User: I have a nanobody and its target, a prenyltransferase. How does the starting design sit?

Target: MDREKLIETLRKASPAHGDYETNILNGAYDNNWPVWYAAYVVGVLGMEAIKPAKLTRLLIEAYEEHQKQNPDADWPTFYADYIINNLT

Starting nanobody: QVQLVESGGGVVQAGGSLRLSCAASGSIDYILEMAWYRQAPGNVRRLVAAIRSGSGSPNYEDSVRGRFTISRDNAENTVSLQMNSLKPEDTAIYYCNVLHYSSGPPVYENSWGQGTQVTVSS

In silico complex, binder last:
Amino acid sequence: MDREKLIETLRKASPAHGDYETNILNGAYDNNWPVWYAAYVVGVLGMEAIKPAKLTRLLIEAYEEHQKQNPDADWPTFYADYIINNLT
Amino acid sequence: QVQLVESGGGVVQAGGSLRLSCAASGSIDYILEMAWYRQAPGNVRRLVAAIRSGSGSPNYEDSVRGRFTISRDNAENTVSLQMNSLKPEDTAIYYCNVLHYSSGPPVYENSWGQGTQVTVSS
Repeated sequence: MDREKLIETLRKASPAHGDYETNILNGAYDNNWPVWYAAYVVGVLGMEAIKPAKLTRLLIEAYEEHQKQNPDADWPTFYADYIINNLT
Repeated sequence: QVQLVESGGGVVQAGGSLRLSCAASGSIDYILEMAWYRQAPGNVRRLVAAIRSGSGSPNYEDSVRGRFTISRDNAENTVSLQMNSLKPEDTAIYYCNVLHYSSGPPVYENSWGQGTQVTVSS
């Protein structure tokens, strides 16, 4: 999995998700954001890169670790590194 | 790590006009709403006007409806407030407010400007 491509995809996913919350959810908070982000990333990178359920779990874990370890770190970089380091 | 830069305040005579501007910069993933608030001495900060992303009309405080116009430039992440037919009661510190993502999904944050003084003399 290409680290720089994953970082770029995650960075673009956030504004795309904001549009989804605004225009589809009428401004409501999306409690299922990890599923939405996983689907977005798989859609950009291809289904052979990672299974959606595994990516959903890794996104939840990356969120928790980012908040615990270094909430000021650039989140797409932190998430990408966490995902790559935990693919197995 | 969102920075808001306000400009356009000053002293103006009653009946005059001012245009406030606020540019948002820094680590901004998505802006949900941009707004102007004001606070007169001894009073609480109150909403003046707000504009959300997506569809819908801007929201205005009753006392400014028809006199003030809020607009936003999504390309520059800038919100403006055109203030016409100014009255002495419009005298206040005006604050820019932005509701946004900046720390990753799903964290919403409010950021505030430092405030800009508007003084309307009779």

Reply: The prediction finds no convincing placement for it. Every structure and outcome here is computed, with nothing measured. Numbering runs sequentially along each chain, without an antibody scheme.

User: What does Y101N/P106R do in CDR3?

Reply: It ranks about level with the start. Neither version docks convincingly, so there are no contacts to compare, and the start remains the parent sequence.

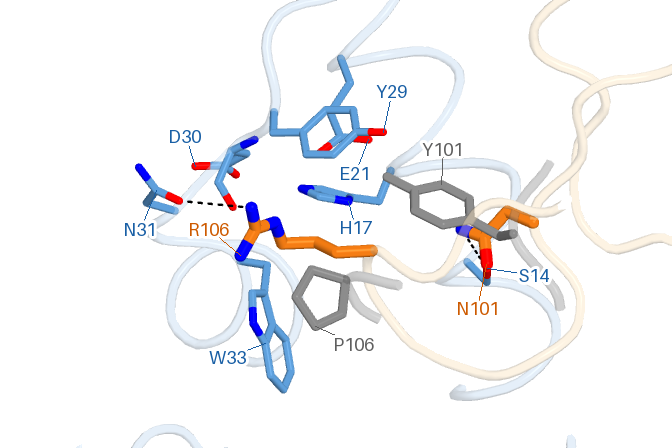
Y101N/P106R near target His17, Glu21, Tyr29 and Trp33, with old side chains gray, new ones orange and target residues blue. Each close-up shows one of several predicted models, with close polar atoms joined by dashes; the discussion ignores those that don't recur across predictions.

User: And V107P, in the same loop?

Reply: That variant ranks lower and is dropped. Proline restricts the backbone, but with no reliable pose before or after, the cause is unclear.

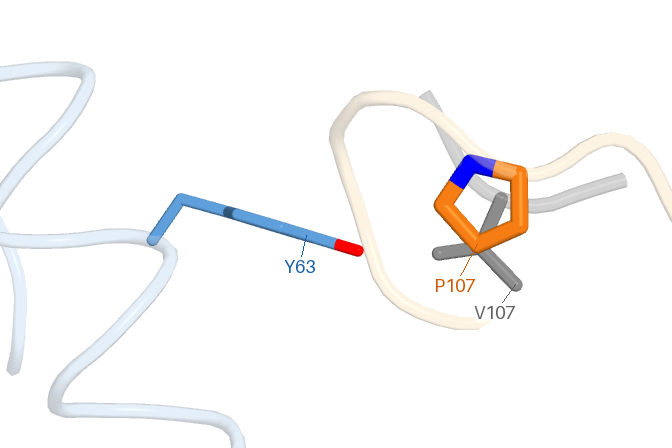
V107P beside target Tyr63.

User: What about L32K/P106A?

Reply: It comes out ahead in the prediction and becomes the parent sequence. A defined pose appears, with binder Lys32 in CDR1 hydrogen bonding to the backbone of target Gly27. Binder Ala106 rests against target Tyr29 and Trp33, and its backbone hydrogen bonds to that tyrosine. Replacing proline frees a backbone NH, which may help, though neither mutation can be credited alone.

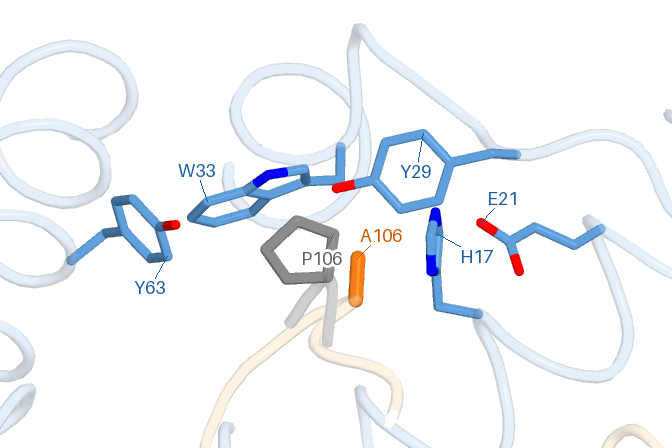
P106A with target Tyr29 and Trp33 among the surrounding residues.

User: How does S103P/G104S fare?

Reply: It ranks far lower. Binder Ser103 only grazes target His66, Gln67 and Trp75, and binder Gly104 grazes Trp75, yet the variant loses its defined pose. Adding proline while removing glycine may prevent a turn that CDR3 needs.

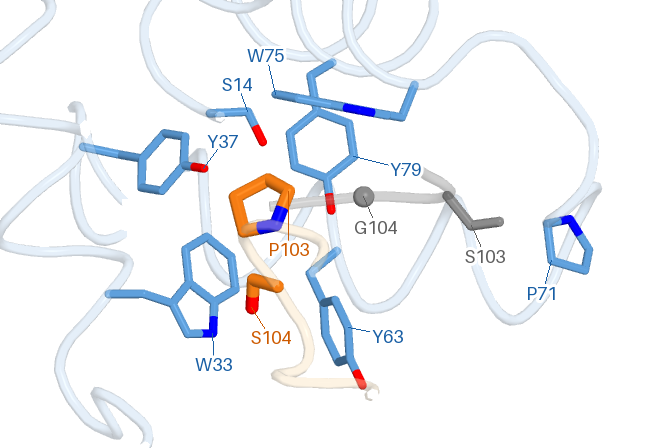
S103P/G104S laid onto the earlier pose, near target Tyr63, Pro71 and Trp75.

User: And S103R/G104A at those positions?

Reply: This pair is predicted to be tolerated, leaving the parent sequence unchanged. Binder Arg103 just brushes target His66, Pro71 and Trp75, while binder Ala104 now leans on target Tyr63. The backbone hydrogen bond from binder Ala106 disappears, perhaps offsetting that gain.

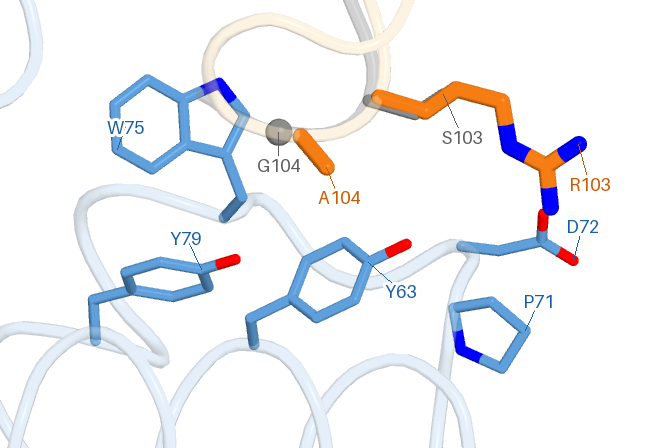
S103R/G104A near target Tyr63, Pro71 and Trp75.

User: What happens with R52S/P105Y?

Reply: It falls far behind, with no dependable placement. Binder Arg52 in CDR2 scarcely reaches target Asn26, whereas binder Pro105 nestles among target Trp33, Tyr37, Trp75 and Tyr79. Tyrosine may be too large for that aromatic pocket, although the two mutations are not separated.

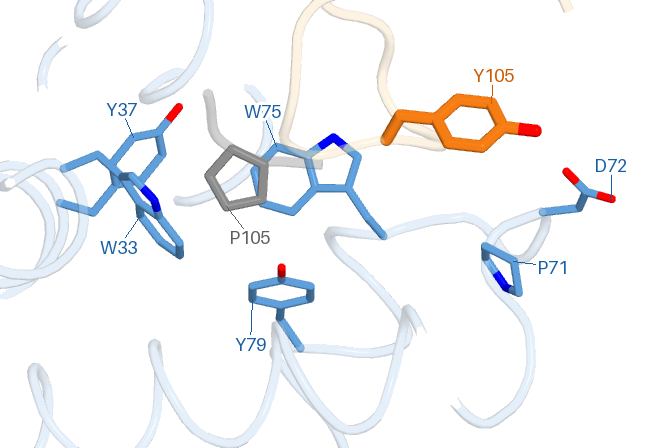
P105Y laid onto the earlier pose, among target Trp33, Tyr37, Trp75 and Tyr79.

User: What about E33S/V107T?

Reply: This variant is superior by the score and is carried forward. Binder position 33 in CDR1 has no consistent target contact either way, and binder Thr107 skims target Tyr63 just as valine does. The contacts do not explain the gain.

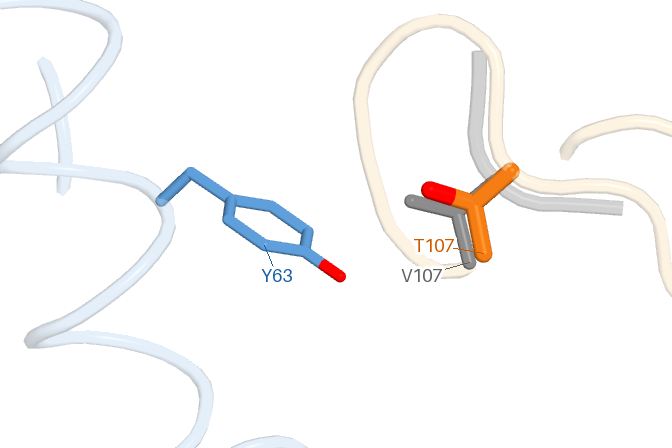
V107T next to target Tyr63.

User: And I28P/A106G?

Reply: It is predicted to be severely damaging. Binder Ile28 in CDR1 makes no lasting contact, but binder Ala106 lies against target Tyr29 and Trp33, and the variant has no clear pose. Glycine removes a methyl group and loosens the backbone, while proline could distort CDR1. Either might be responsible.

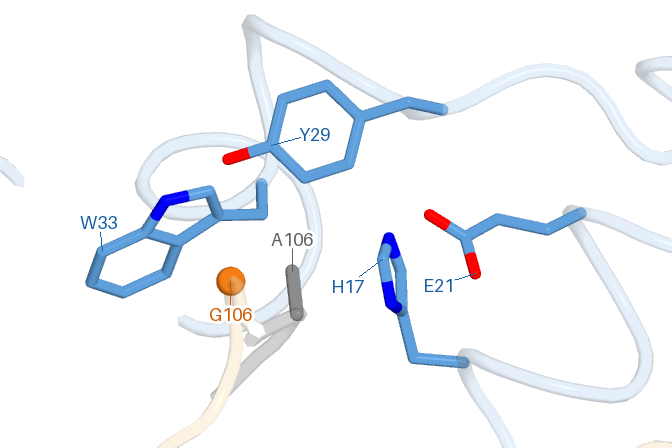
A106G near target Tyr29 and Trp33.

User: What does Y30N do alone?

Reply: It ranks much lower, and the docking becomes uncertain. Binder Tyr30 in CDR1 lies across target Pro15, Gly18 and Asp19 and hydrogen bonds to Asp19 and Thr22. Asparagine can also hydrogen bond, but probably lacks the reach and flat surface to cover this helix.

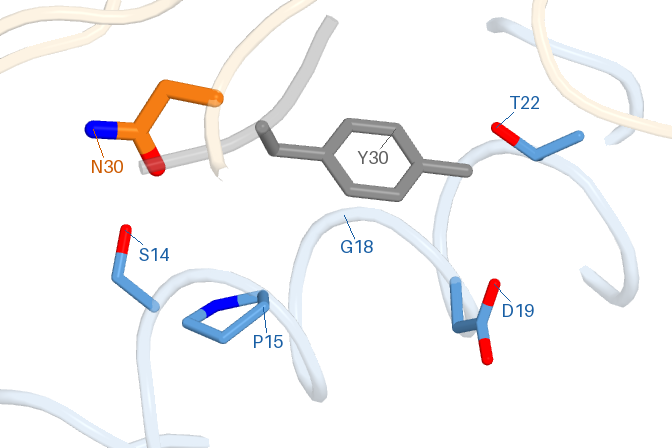
Y30N laid onto the earlier pose, by target Pro15, Gly18, Asp19 and Thr22.

User: How about S102F/G104M?

Reply: The pair comes out far behind. Binder Ser102 and Gly104 each make only glancing contact with target Trp75, and their replacements leave no trustworthy pose. The extra bulk may crowd the loop.

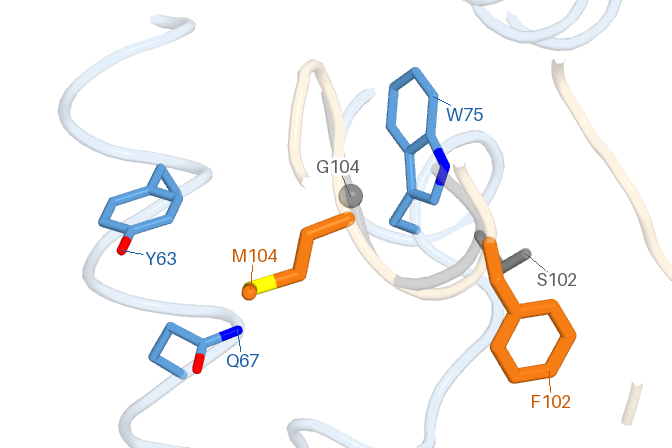
S102F/G104M near target Tyr63, Gln67 and Trp75.

User: And D29E/S103R?

Reply: It is predicted to be advantageous and becomes the parent sequence. Binder Glu29 in CDR1 keeps the aspartate's hydrogen bonds to target Ser14 and Trp75. Binder Arg103 trades faint contacts for a salt bridge with target Asp72. Binder Tyr101 gains contacts with target Ser14, His17 and Gly18, while binder Lys32 loses a salt bridge to target Glu21. The new charge pair plausibly helps, but Arg103 brings no gain alongside G104A, so context seems to matter.

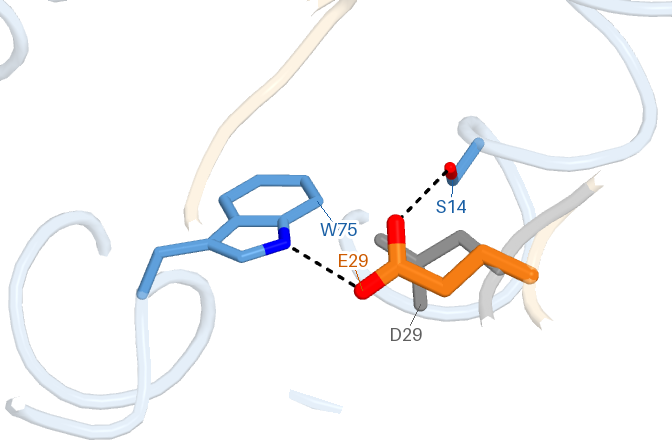
D29E with target Ser14 and Trp75.

User: What about S53N/Y108I?

Reply: The ranking barely moves, so the parent sequence stays. Binder Asn53 in CDR2 sits closer against target Thr22 than serine does. Binder Ile108 in CDR3 gives up tyrosine's hydrogen bond to target Glu21 and packs against target Tyr29. Among other changes, binder Lys32 regains its salt bridge and binder Tyr101 moves from target Ser14, His17 and Gly18 to packing against Glu21. These exchanges appear to cancel.

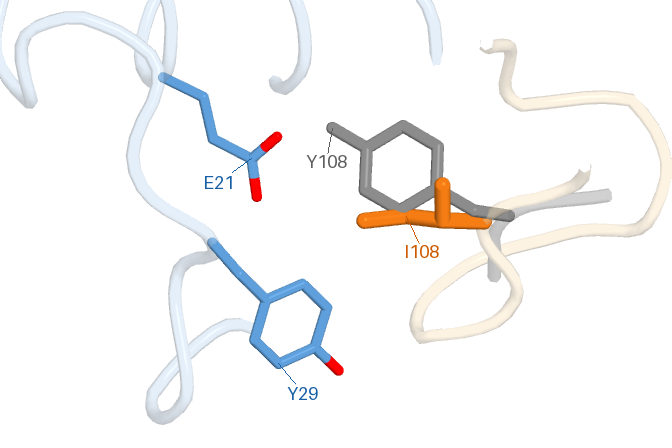
Y108I between target Glu21 and Tyr29.

User: And Y30F/Y108R?

Reply: It ranks about the same and is not adopted. The pose shifts: binder Phe30, lacking tyrosine's hydroxyl, leaves target Gly18 and Thr22 for Arg11, Ser14, Trp75 and Pro76. Binder Arg108 and Lys32 form salt bridges with target Glu21. Binder Glu29 abandons its hydrogen bonds and pairs with target Arg11, but also approaches the like charge of target Asp74. An aromatic ring at binder position 30 thus seems able to support either arrangement.

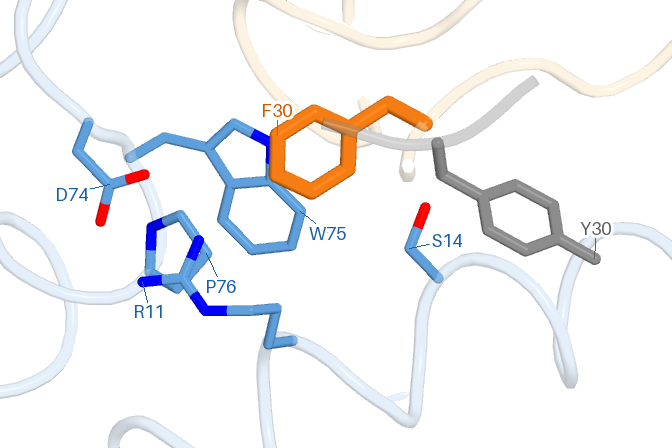
Y30F with the old binder laid onto the new pose, near target Arg11, Ser14, Trp75 and Pro76.

User: What does S53V/R103V give?

Reply: It is markedly inferior by the score, with no settled pose. Binder Ser53 hardly contacts target Thr22, while binder Arg103 pairs with target Asp72, which valine cannot do. Since serine at 103 also supports a pose, valine's branching may add to the problem, as may the CDR2 mutation.

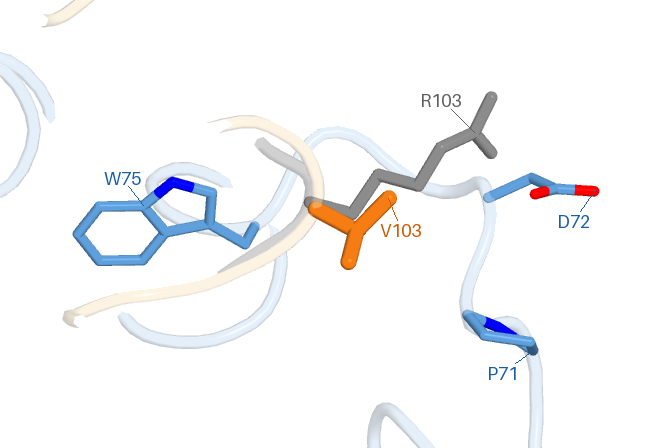
R103V near target Pro71, Asp72 and Trp75.

User: And P105V alone?

Reply: It ranks far lower. Binder Pro105 fits among target Trp33, Tyr37, Trp75 and Tyr79, and valine leaves the nanobody without a reliable placement. The two are similar in size, so proline's ring shape and fixed backbone probably matter more than hydrophobicity alone.

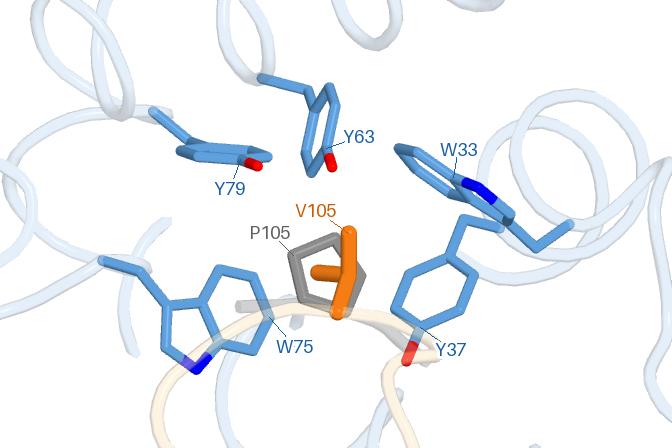
P105V amid target Trp33, Tyr37, Trp75 and Tyr79.

User: What about Y101K?

Reply: It comes out far ahead and is kept. Binder Tyr101 packs against target Ser14 and Gly18 and hydrogen bonds to His17 and Glu21. Lysine retains the Ser14 packing and His17 bond, drops the other contacts, and hydrogen bonds to the Ser14 backbone. Binder Pro105 also gains a backbone hydrogen bond to target Tyr37. The slimmer, flexible side chain may let CDR3 settle more closely.

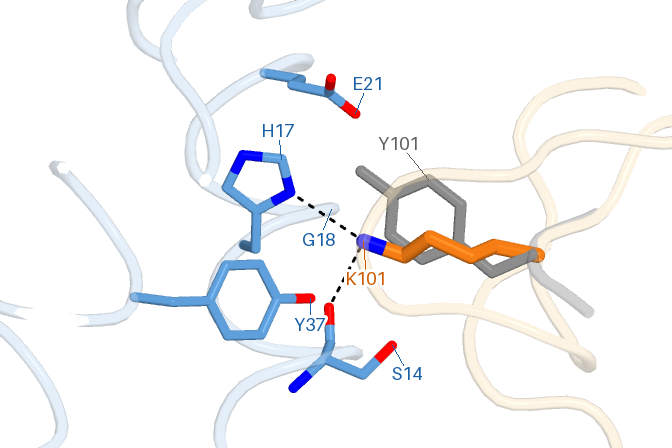
Y101K near target Ser14, His17, Gly18, Glu21 and Tyr37.

User: Which design is best overall?

Reply: The one carrying D29E/L32K/E33S/Y101K/S103R/P106A/V107T, which ranks far above the start and has a confidently predicted interface.

Final nanobody: QVQLVESGGGVVQAGGSLRLSCAASGSIEYIKSMAWYRQAPGNVRRLVAAIRSGSGSPNYEDSVRGRFTISRDNAENTVSLQMNSLKPEDTAIYYCNVLHKSRGPATYENSWGQGTQVTVSS

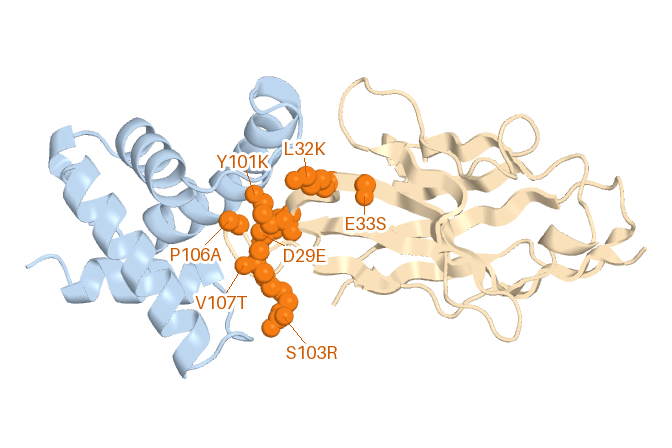
The final complex, with the target pale blue, the binder pale orange and side chains that differ from the start as orange spheres.

User: So what does this target want from a binder?

Reply: The predictions favor a CDR3 with Pro105 in the pocket of target Trp33, Tyr37, Trp75 and Tyr79, and a small Ala106 against target Tyr29 and Trp33. Around these they favor binder Lys101 bonding to target Ser14 and His17, and binder Arg103 reaching target Asp72.

In CDR1 they favor an aromatic residue at 30, with tyrosine covering target Pro15, Gly18 and Asp19. The best design also has an acidic residue at binder 29 for target Ser14 and Trp75, and binder Lys32 for the backbone of target Gly27. Binder positions 53 and 108 look more permissive.

They disfavor replacing binder Pro105 or shrinking Tyr30 to asparagine. On weaker evidence from paired mutations, they also argue against bulk at binder 102 and 104, proline or valine at 103, and glycine at 106.